The target is a DUF3310 domain-containing protein.

Target sequence: MSKRSDLWDAFARSVRDHINDYTVPQYGDYPDDLLEEFSAENCVRAIEKYVRRYGKNSRPGQAQLDMLKIAHYASEAYRKMGEENG

Starting nanobody, numbered sequentially along the chain: QVQLQESGGGLVQAGGSLRLSCAASGSNSSIYDADWDRQAPGKQRELVATIYSDGDTEYADSVKGRFTISRDNAKNTVYLQMNSLKPEDTAVYYCNADVGYGGRPELNYWGQGTQVTVSS

This is the structural model for those sequences.
Amino acid sequence: MSKRSDLWDAFARSVRDHINDYTVPQYGDYPDDLLEEFSAENCVRAIEKYVRRYGKNSRPGQAQLDMLKIAHYASEAYRKMGEENG
Amino acid sequence: QVQLQESGGGLVQAGGSLRLSCAASGSNSSIYDADWDRQAPGKQRELVATIYSDGDTEYADSVKGRFTISRDNAKNTVYLQMNSLKPEDTAVYYCNADVGYGGRPELNYWGQGTQVTVSS
């Protein structure tokens, strides 16, 4: 076990909590949710939005929250790309 | 719970103007940033205009100087003023926004779309 993986685990828990507390209530849950209708490209486009607005959001805490959103969309893009190759 | 509702679309002659509105419902909700996208039949959805929470704006090259995005925080509404309309602007226009309420994190929402048709 490494300090780098410990840091990742703490971040991943925050992503998981955001998904359970906000994303699933808003969009539904796998496999019957809106995210299943997104292509991998749609997920990448969503990531581009949050990257573009970095530094342009005046609400406290929002930049960090955007990183959780980016991570979730990245994991979905990864999974969808894996399904295309399998 | 938040919903985005677009309005203001319709039929207009080339050279005309329309103003689109995108209103967020729900007590205590606030729009922080927003985009207008459009999709013409058989084409990919494209970004038209963005307003960031700090007030900065960005536009697609095809609409610069003709379209203006703005926000009225008191009405919790984002507008797209479209002037000097061309037939090429014909599309369904979609509002996308990150909206927060109470002490909760911002979440991303899409509206259902409003049709804009520009006749030559």

All structures and changes in binding described here were predicted by computation, and none was checked by experiment.

The first trial made D33W/S53E/D98N/E106N in the binder. Asp33 in CDR1 and Asp98 and Glu106 in CDR3 had all formed salt bridges with target Arg53, while Ser53 in CDR2 had hydrogen-bonded to the backbone of target Ser58. The variant underperformed the starting design in silico and could not be placed reliably. Removing three acids from a basic surface was a plausible cause, though none was tested alone.

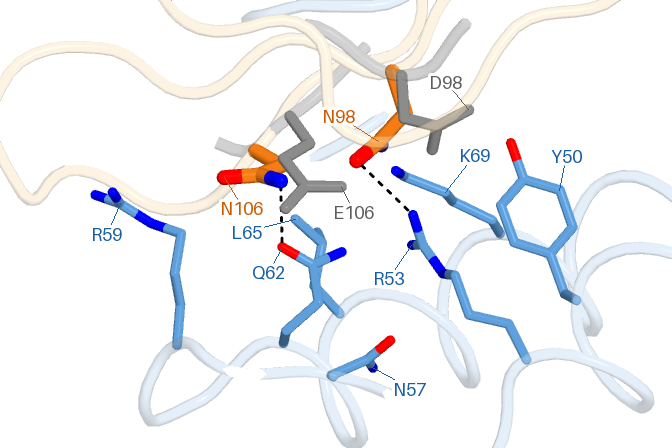
E106N and D98N near target Arg53, Arg59 and Lys69, with old side chains gray, new ones orange and target residues blue. The close-ups each come from a single predicted structure, whose polar contacts are dashed; the text counts only contacts that most of the models share.

Trial 2, Y52Q, replaced a CDR2 tyrosine that lay against target Arg52, Arg53 and Lys56. It was predicted to be harmful, and no dependable pose emerged. Glutamine probably could not replace the broad ring as a surface for those long side chains.

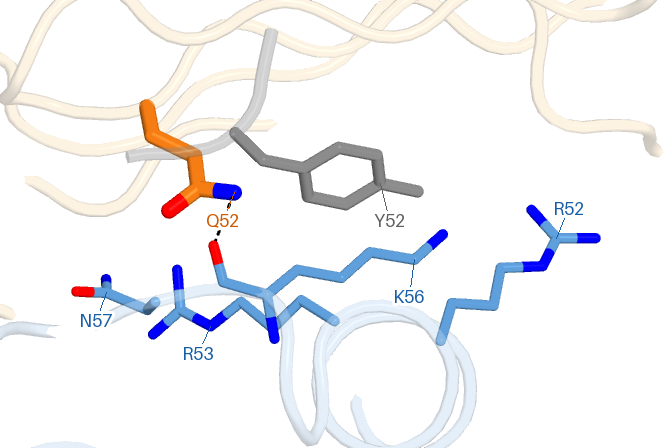
Y52Q beside target Arg52, Arg53 and Lys56.

In trial 3, Y109F removed the hydroxyl from a CDR3 residue resting on target Gln26. The substitution was predicted to be harmless but was not kept. Phenylalanine retained that contact and added a backbone hydrogen bond to target Tyr27, suggesting that the hydroxyl was dispensable.

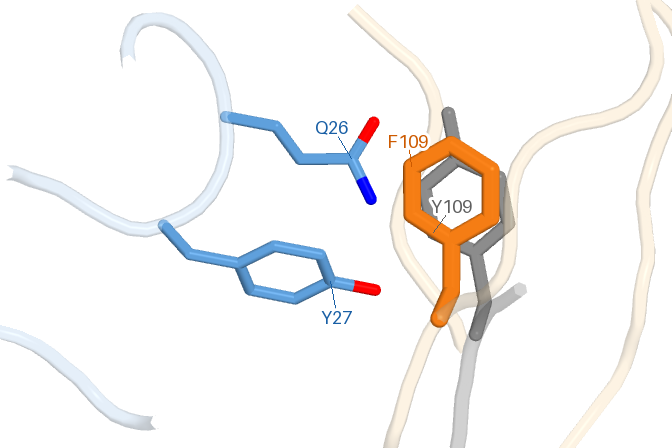
Y109F beside target Gln26 and Tyr27.

Trial 4 enlarged the same ring on target Gln26 with Y109W. This performed about level with the starting design in silico, and tyrosine stayed. Tryptophan also reached target Tyr27 and Leu34, but contacts lost elsewhere may have offset the extra packing.

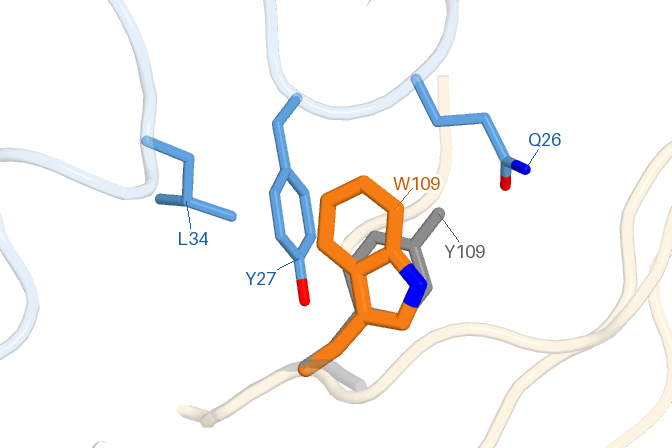
Y109W near target Gln26, Tyr27 and Leu34, with the old binder laid onto the new pose.

Trial 5, D33Q/D98W/E106M/L107H, changed the three acids around target Arg53 and a CDR3 leucine that touched target Tyr22 and Gln26. It underperformed in silico, with no trustworthy pose. As in trial 1, lost charge pairing was a likely cause, although the leucine change could have contributed.

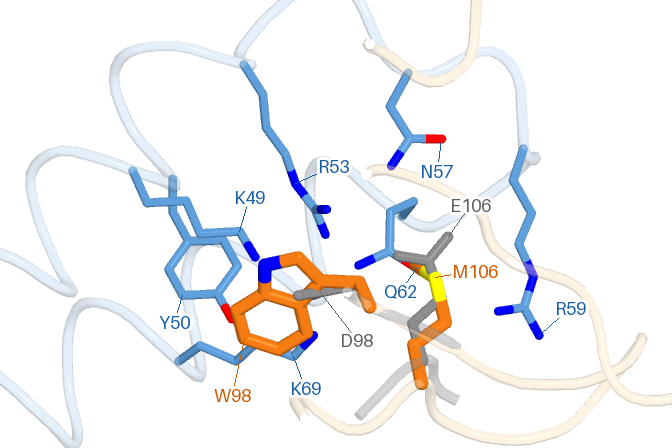
E106M and D98W near target Lys49, Arg53 and Lys69, with the variant laid onto the earlier design's pose.

Trial 6 made S53D, where the serine had touched target Asn57 and bonded to the Ser58 backbone. Predicted to be helpful, it became the working design. The aspartate hydrogen-bonded to target Ser58 and paired with Arg59. The pose shifted, and binder Asp35 and Asp37 gained salt bridges with target Arg52 and Arg45, respectively. Added negative charge probably suited this basic face.

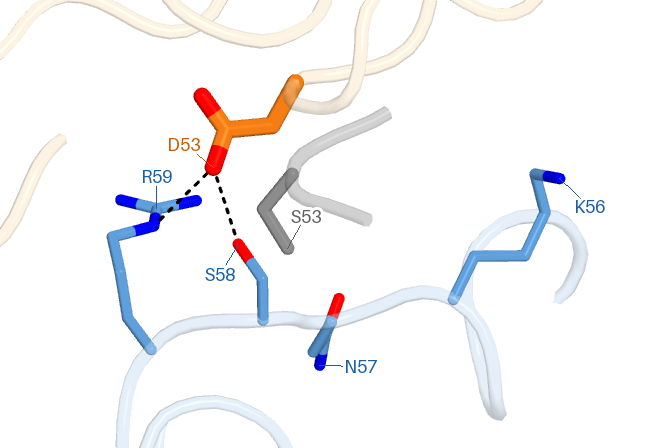
S53D beside target Asn57, Ser58 and Arg59.

Trial 7 combined D54N/Y101P/P105G/N108L. Binder Asp54 and Tyr101 had only grazed the target, and Pro105 had rested on target Tyr22. Asn108 had packed against target Ala46 and Tyr73, with backbone hydrogen bonds to Tyr27 and Tyr73. The set outperformed the working design in silico, and all four were carried forward. Leu108 kept the bond to target Tyr27 and packed on Ala46 and Lys49, while Gly105 retained a backbone bond to target Gln26. Leucine may have suited the nonpolar stem of the lysine, but no single substitution could be credited.

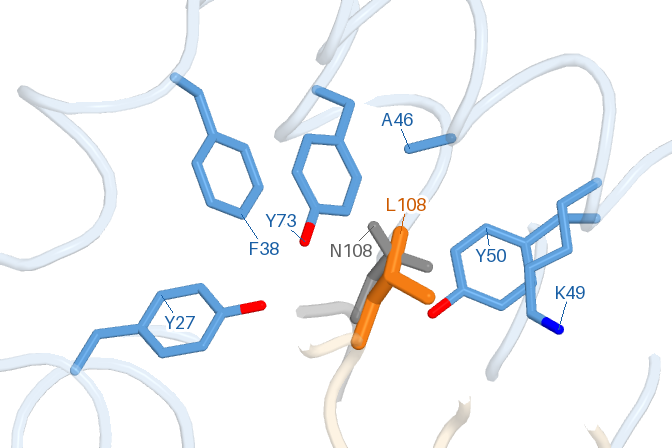
N108L among target Tyr27, Ala46, Lys49 and Tyr73.

In trial 8, R104L replaced a CDR3 arginine that lay on target Tyr22 and Leu65 and made a backbone hydrogen bond to His18. The change was predicted to be helpful and joined the working design. Leucine packed against target Arg59 and Leu65, and binder Tyr32 gained contacts with target Arg53, Asn57 and Gln62, although binder Asp53 lost its salt bridge. Trading a positive charge for a hydrophobic side chain probably let the loops settle better near target Arg59.

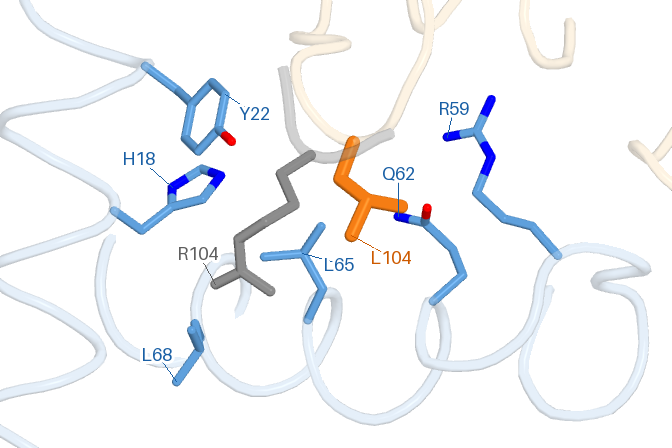
R104L near target Tyr22, Arg59 and Leu65.

Trial 9, G100E, put an acid at a CDR3 position that had only brushed target Gln26. It underperformed the working design in silico. Glutamate formed a salt bridge with target Arg59, but binder Leu104 lost its packing on target Leu65. The new pairing may have pulled the loop out of place, or the loop may have needed glycine's flexibility.

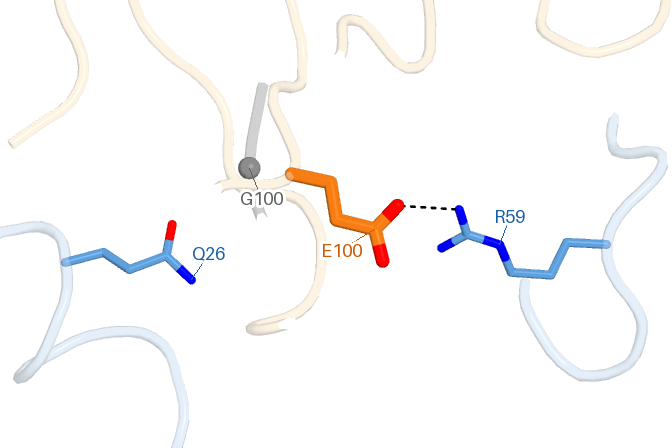
G100E near target Gln26 and Arg59.

With L104G, trial 10 removed the side chain lying on target Arg59 and Leu65. The prediction marked it as harmful. Glycine made backbone hydrogen bonds to target His18 and Lys69, but the leucine's packing was gone, as were the contacts Tyr32 had gained. Leucine therefore seemed to offer more than the mere absence of arginine's charge.

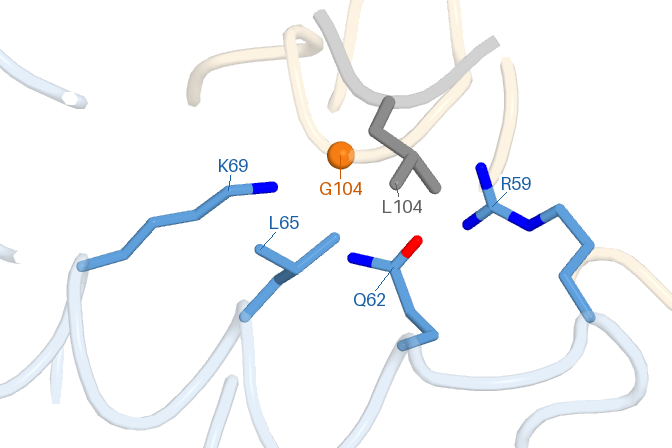
L104G near target Arg59, Leu65 and Lys69.

Trial 11 made Y52S/N54F/E106T/L107V. Binder Tyr52 and Asn54 had both contacted target Lys56, Glu106 had paired with target Arg59, and Leu107 had covered target Thr23, Gln26 and Tyr27. The variant underperformed by a wide margin in silico. Ser52 made no lasting contact, Phe54 lay on target Ser58 and Arg59, and Thr106 could not form the salt bridge, while Val107 kept leucine's partners. Losing the ring at 52 probably contributed, given trial 2.

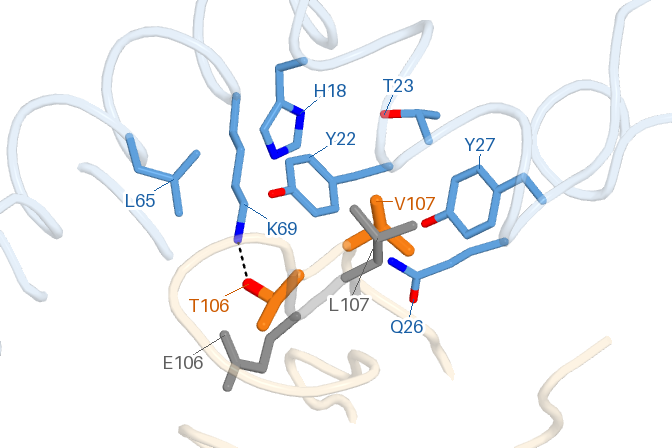
L107V and E106T near target Thr23, Gln26, Tyr27 and Lys69.

Trial 12 introduced A34P/L107P/L108R/Y109R. Binder Ala34 had barely reached target Lys49, while residues 107 to 109 had packed around target Tyr27, extending to Thr23, Leu34 and Ala46. The set was predicted to be very harmful. The pose moved, Pro107 landed on target Leu35 and Phe38, and Arg109 paired with target Asp32. Arg108 sat close to target Lys49 and Arg53, so repulsion may have compounded the disrupted packing.

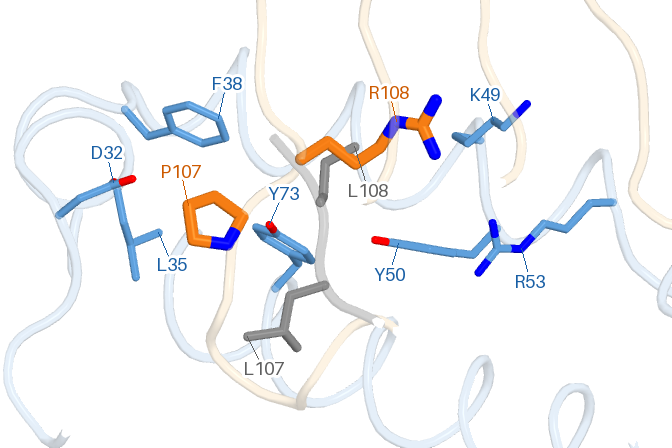
L108R and L107P near target Leu35, Phe38, Lys49 and Arg53.

In trial 13, Y52V/L104N/L108I/Y109D altered four packing residues, which had rested on target Lys56, Leu65, Ala46 and Tyr27, respectively, among others. In silico it underperformed badly. In a shifted pose, Val52 scarcely reached the target, Asn104 moved to target Tyr22, and Asp109 had no stable partner. Ile108 still packed but lacked the backbone bond to target Tyr27. Losing so much nonpolar contact at once was the likely cost.

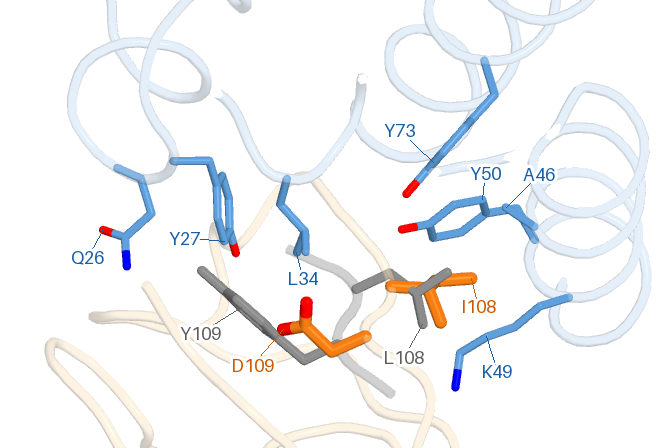
L108I and Y109D near target Tyr27, Leu34, Ala46 and Lys49.

Trial 14, Y32S, shortened the CDR1 residue that packed on target Arg53, Arg59 and Gln62 and hydrogen-bonded to Asn57. It was predicted to be harmful. Serine only skimmed target Arg59, and salt bridges gained elsewhere did not compensate. The tyrosine's reach across several target residues appeared to matter.

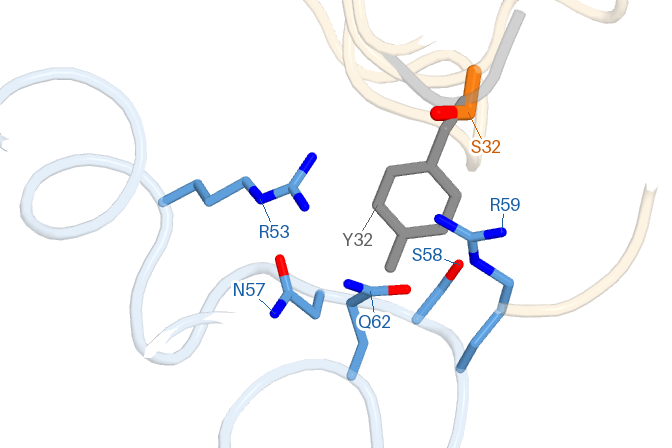
Y32S among target Arg53, Asn57, Arg59 and Gln62.

Trial 15 made D53N/D98Y/P101Q/G105M. Binder Asp53 had bonded to the target's Ser58 backbone, and Asp98 had bridged target Arg53 and Lys69 while hydrogen-bonding to Tyr50. Pro101 had grazed target Gln26, to which Gly105 made a backbone bond. The variant heavily underperformed the working design in silico. Tyr98 packed on target Tyr50 and Arg53 without the salt bridges, Asn53 and Gln101 hardly made contact, and Met105 lay on target Tyr22 and Leu65. The added packing apparently could not replace the lost polar interactions.

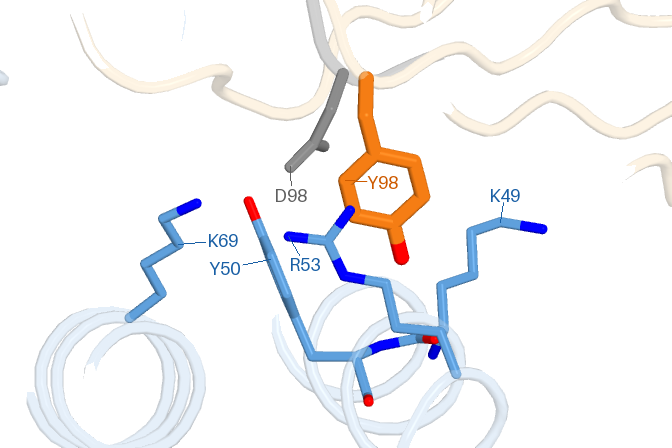
D98Y among target Lys49, Tyr50, Arg53 and Lys69.

In trial 16, D56S removed a CDR2 acid paired with target Lys56. This was predicted to be harmless, and the working design stayed as it was. Serine made little contact, but binder Glu58 took up a salt bridge with the same lysine, which may have covered the loss.

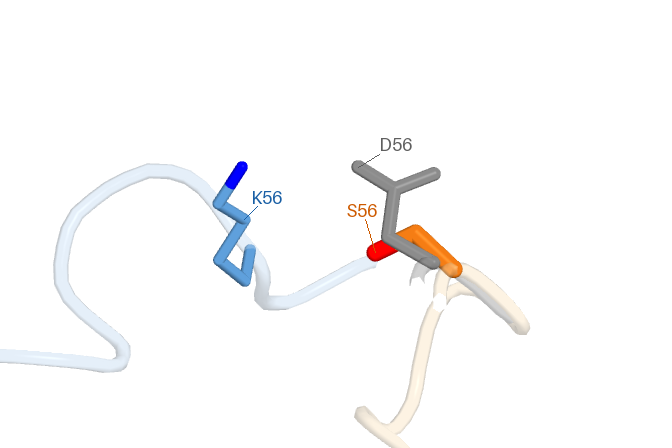
D56S beside target Lys56.

Trial 17 combined Y52F/L104F/G105L/L107V. Binder Tyr52 had packed on target Arg53 and Lys56, Leu104 on target Arg59 and Leu65, and Gly105 and Leu107 had both engaged target Gln26. The predicted effect was strongly harmful. Both phenylalanines kept their predecessors' partners, but Leu105 lost the backbone bond, Val107 lost target Thr23, and binder Tyr32 lost three contacts. Extra bulk may have displaced the loop, though the contacts did not single out a cause.

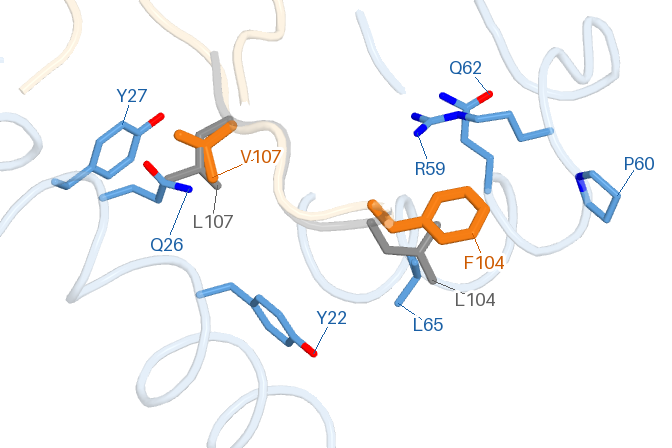
L104F and L107V near target Gln26, Tyr27, Arg59 and Leu65.

Trial 18 made D33Q/E58W/L104Y/L108W. Binder Asp33 had bridged target Lys49 and Arg53, and Glu58 had lightly touched target Lys56. Leu104 had lain on target Arg59 and Leu65, and Leu108 on target Ala46 and Lys49. The variant underperformed severely in silico. Gln33 lost both salt bridges, Trp58 made little contact, Tyr104 turned toward target Tyr22, and Trp108 left target Ala46 for Tyr50. Lost charge and oversized rings could both have contributed.

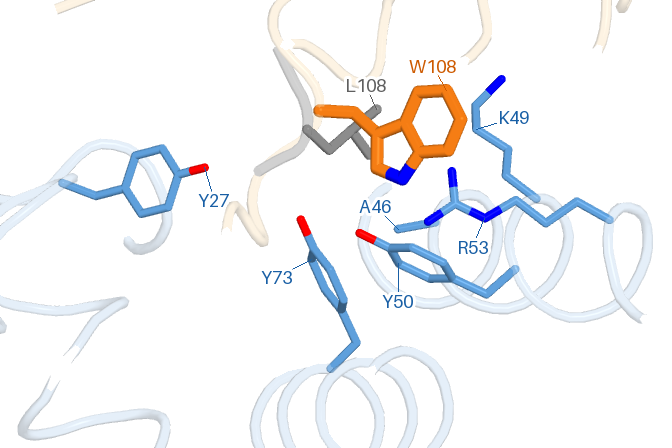
L108W near target Ala46, Lys49 and Tyr50.

The best design overall came from trial 8 and carried S53D/D54N/Y101P/R104L/P105G/N108L. It far outperformed the starting design in silico, with a confidently predicted interface.

Final sequence: QVQLQESGGGLVQAGGSLRLSCAASGSNSSIYDADWDRQAPGKQRELVATIYDNGDTEYADSVKGRFTISRDNAKNTVYLQMNSLKPEDTAVYYCNADVGPGGLGELLYWGQGTQVTVSS

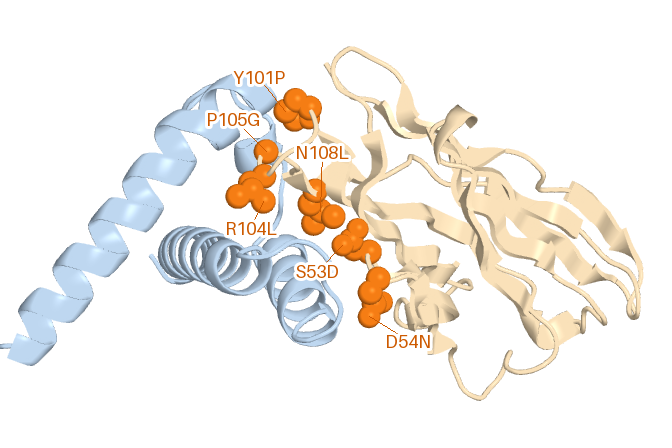
The final complex, with the target pale blue, the binder pale orange and side chains that differ from the start as orange spheres.

Against this target, the predictions favored acids facing its basic residues. Binder Asp33 and Asp98 shared target Arg53 and reached Lys49 and Lys69, respectively, while Glu106 paired with target Arg59. Every variant that replaced any of them underperformed in silico, though always alongside other substitutions. Aspartate at binder position 53 was helpful on its own, whereas the acid at 56 was dispensable.

The predictions also favored tyrosines at binder positions 32 and 52, lying against the target's arginine and lysine side chains, and leucine at 104 against target Arg59 and Leu65. Around target Tyr27, the best design had leucines at 107 and 108, supported only by combined trials, and an aromatic at 109, where tyrosine, phenylalanine and tryptophan had fared alike in the starting design. The changes to avoid were shrinking residues 32, 52 or 104, stripping the central acids, placing positive charge near the target's basic residues and, less certainly, crowding the CDR3 glycines. A new salt bridge was not enough when it came at the expense of existing packing.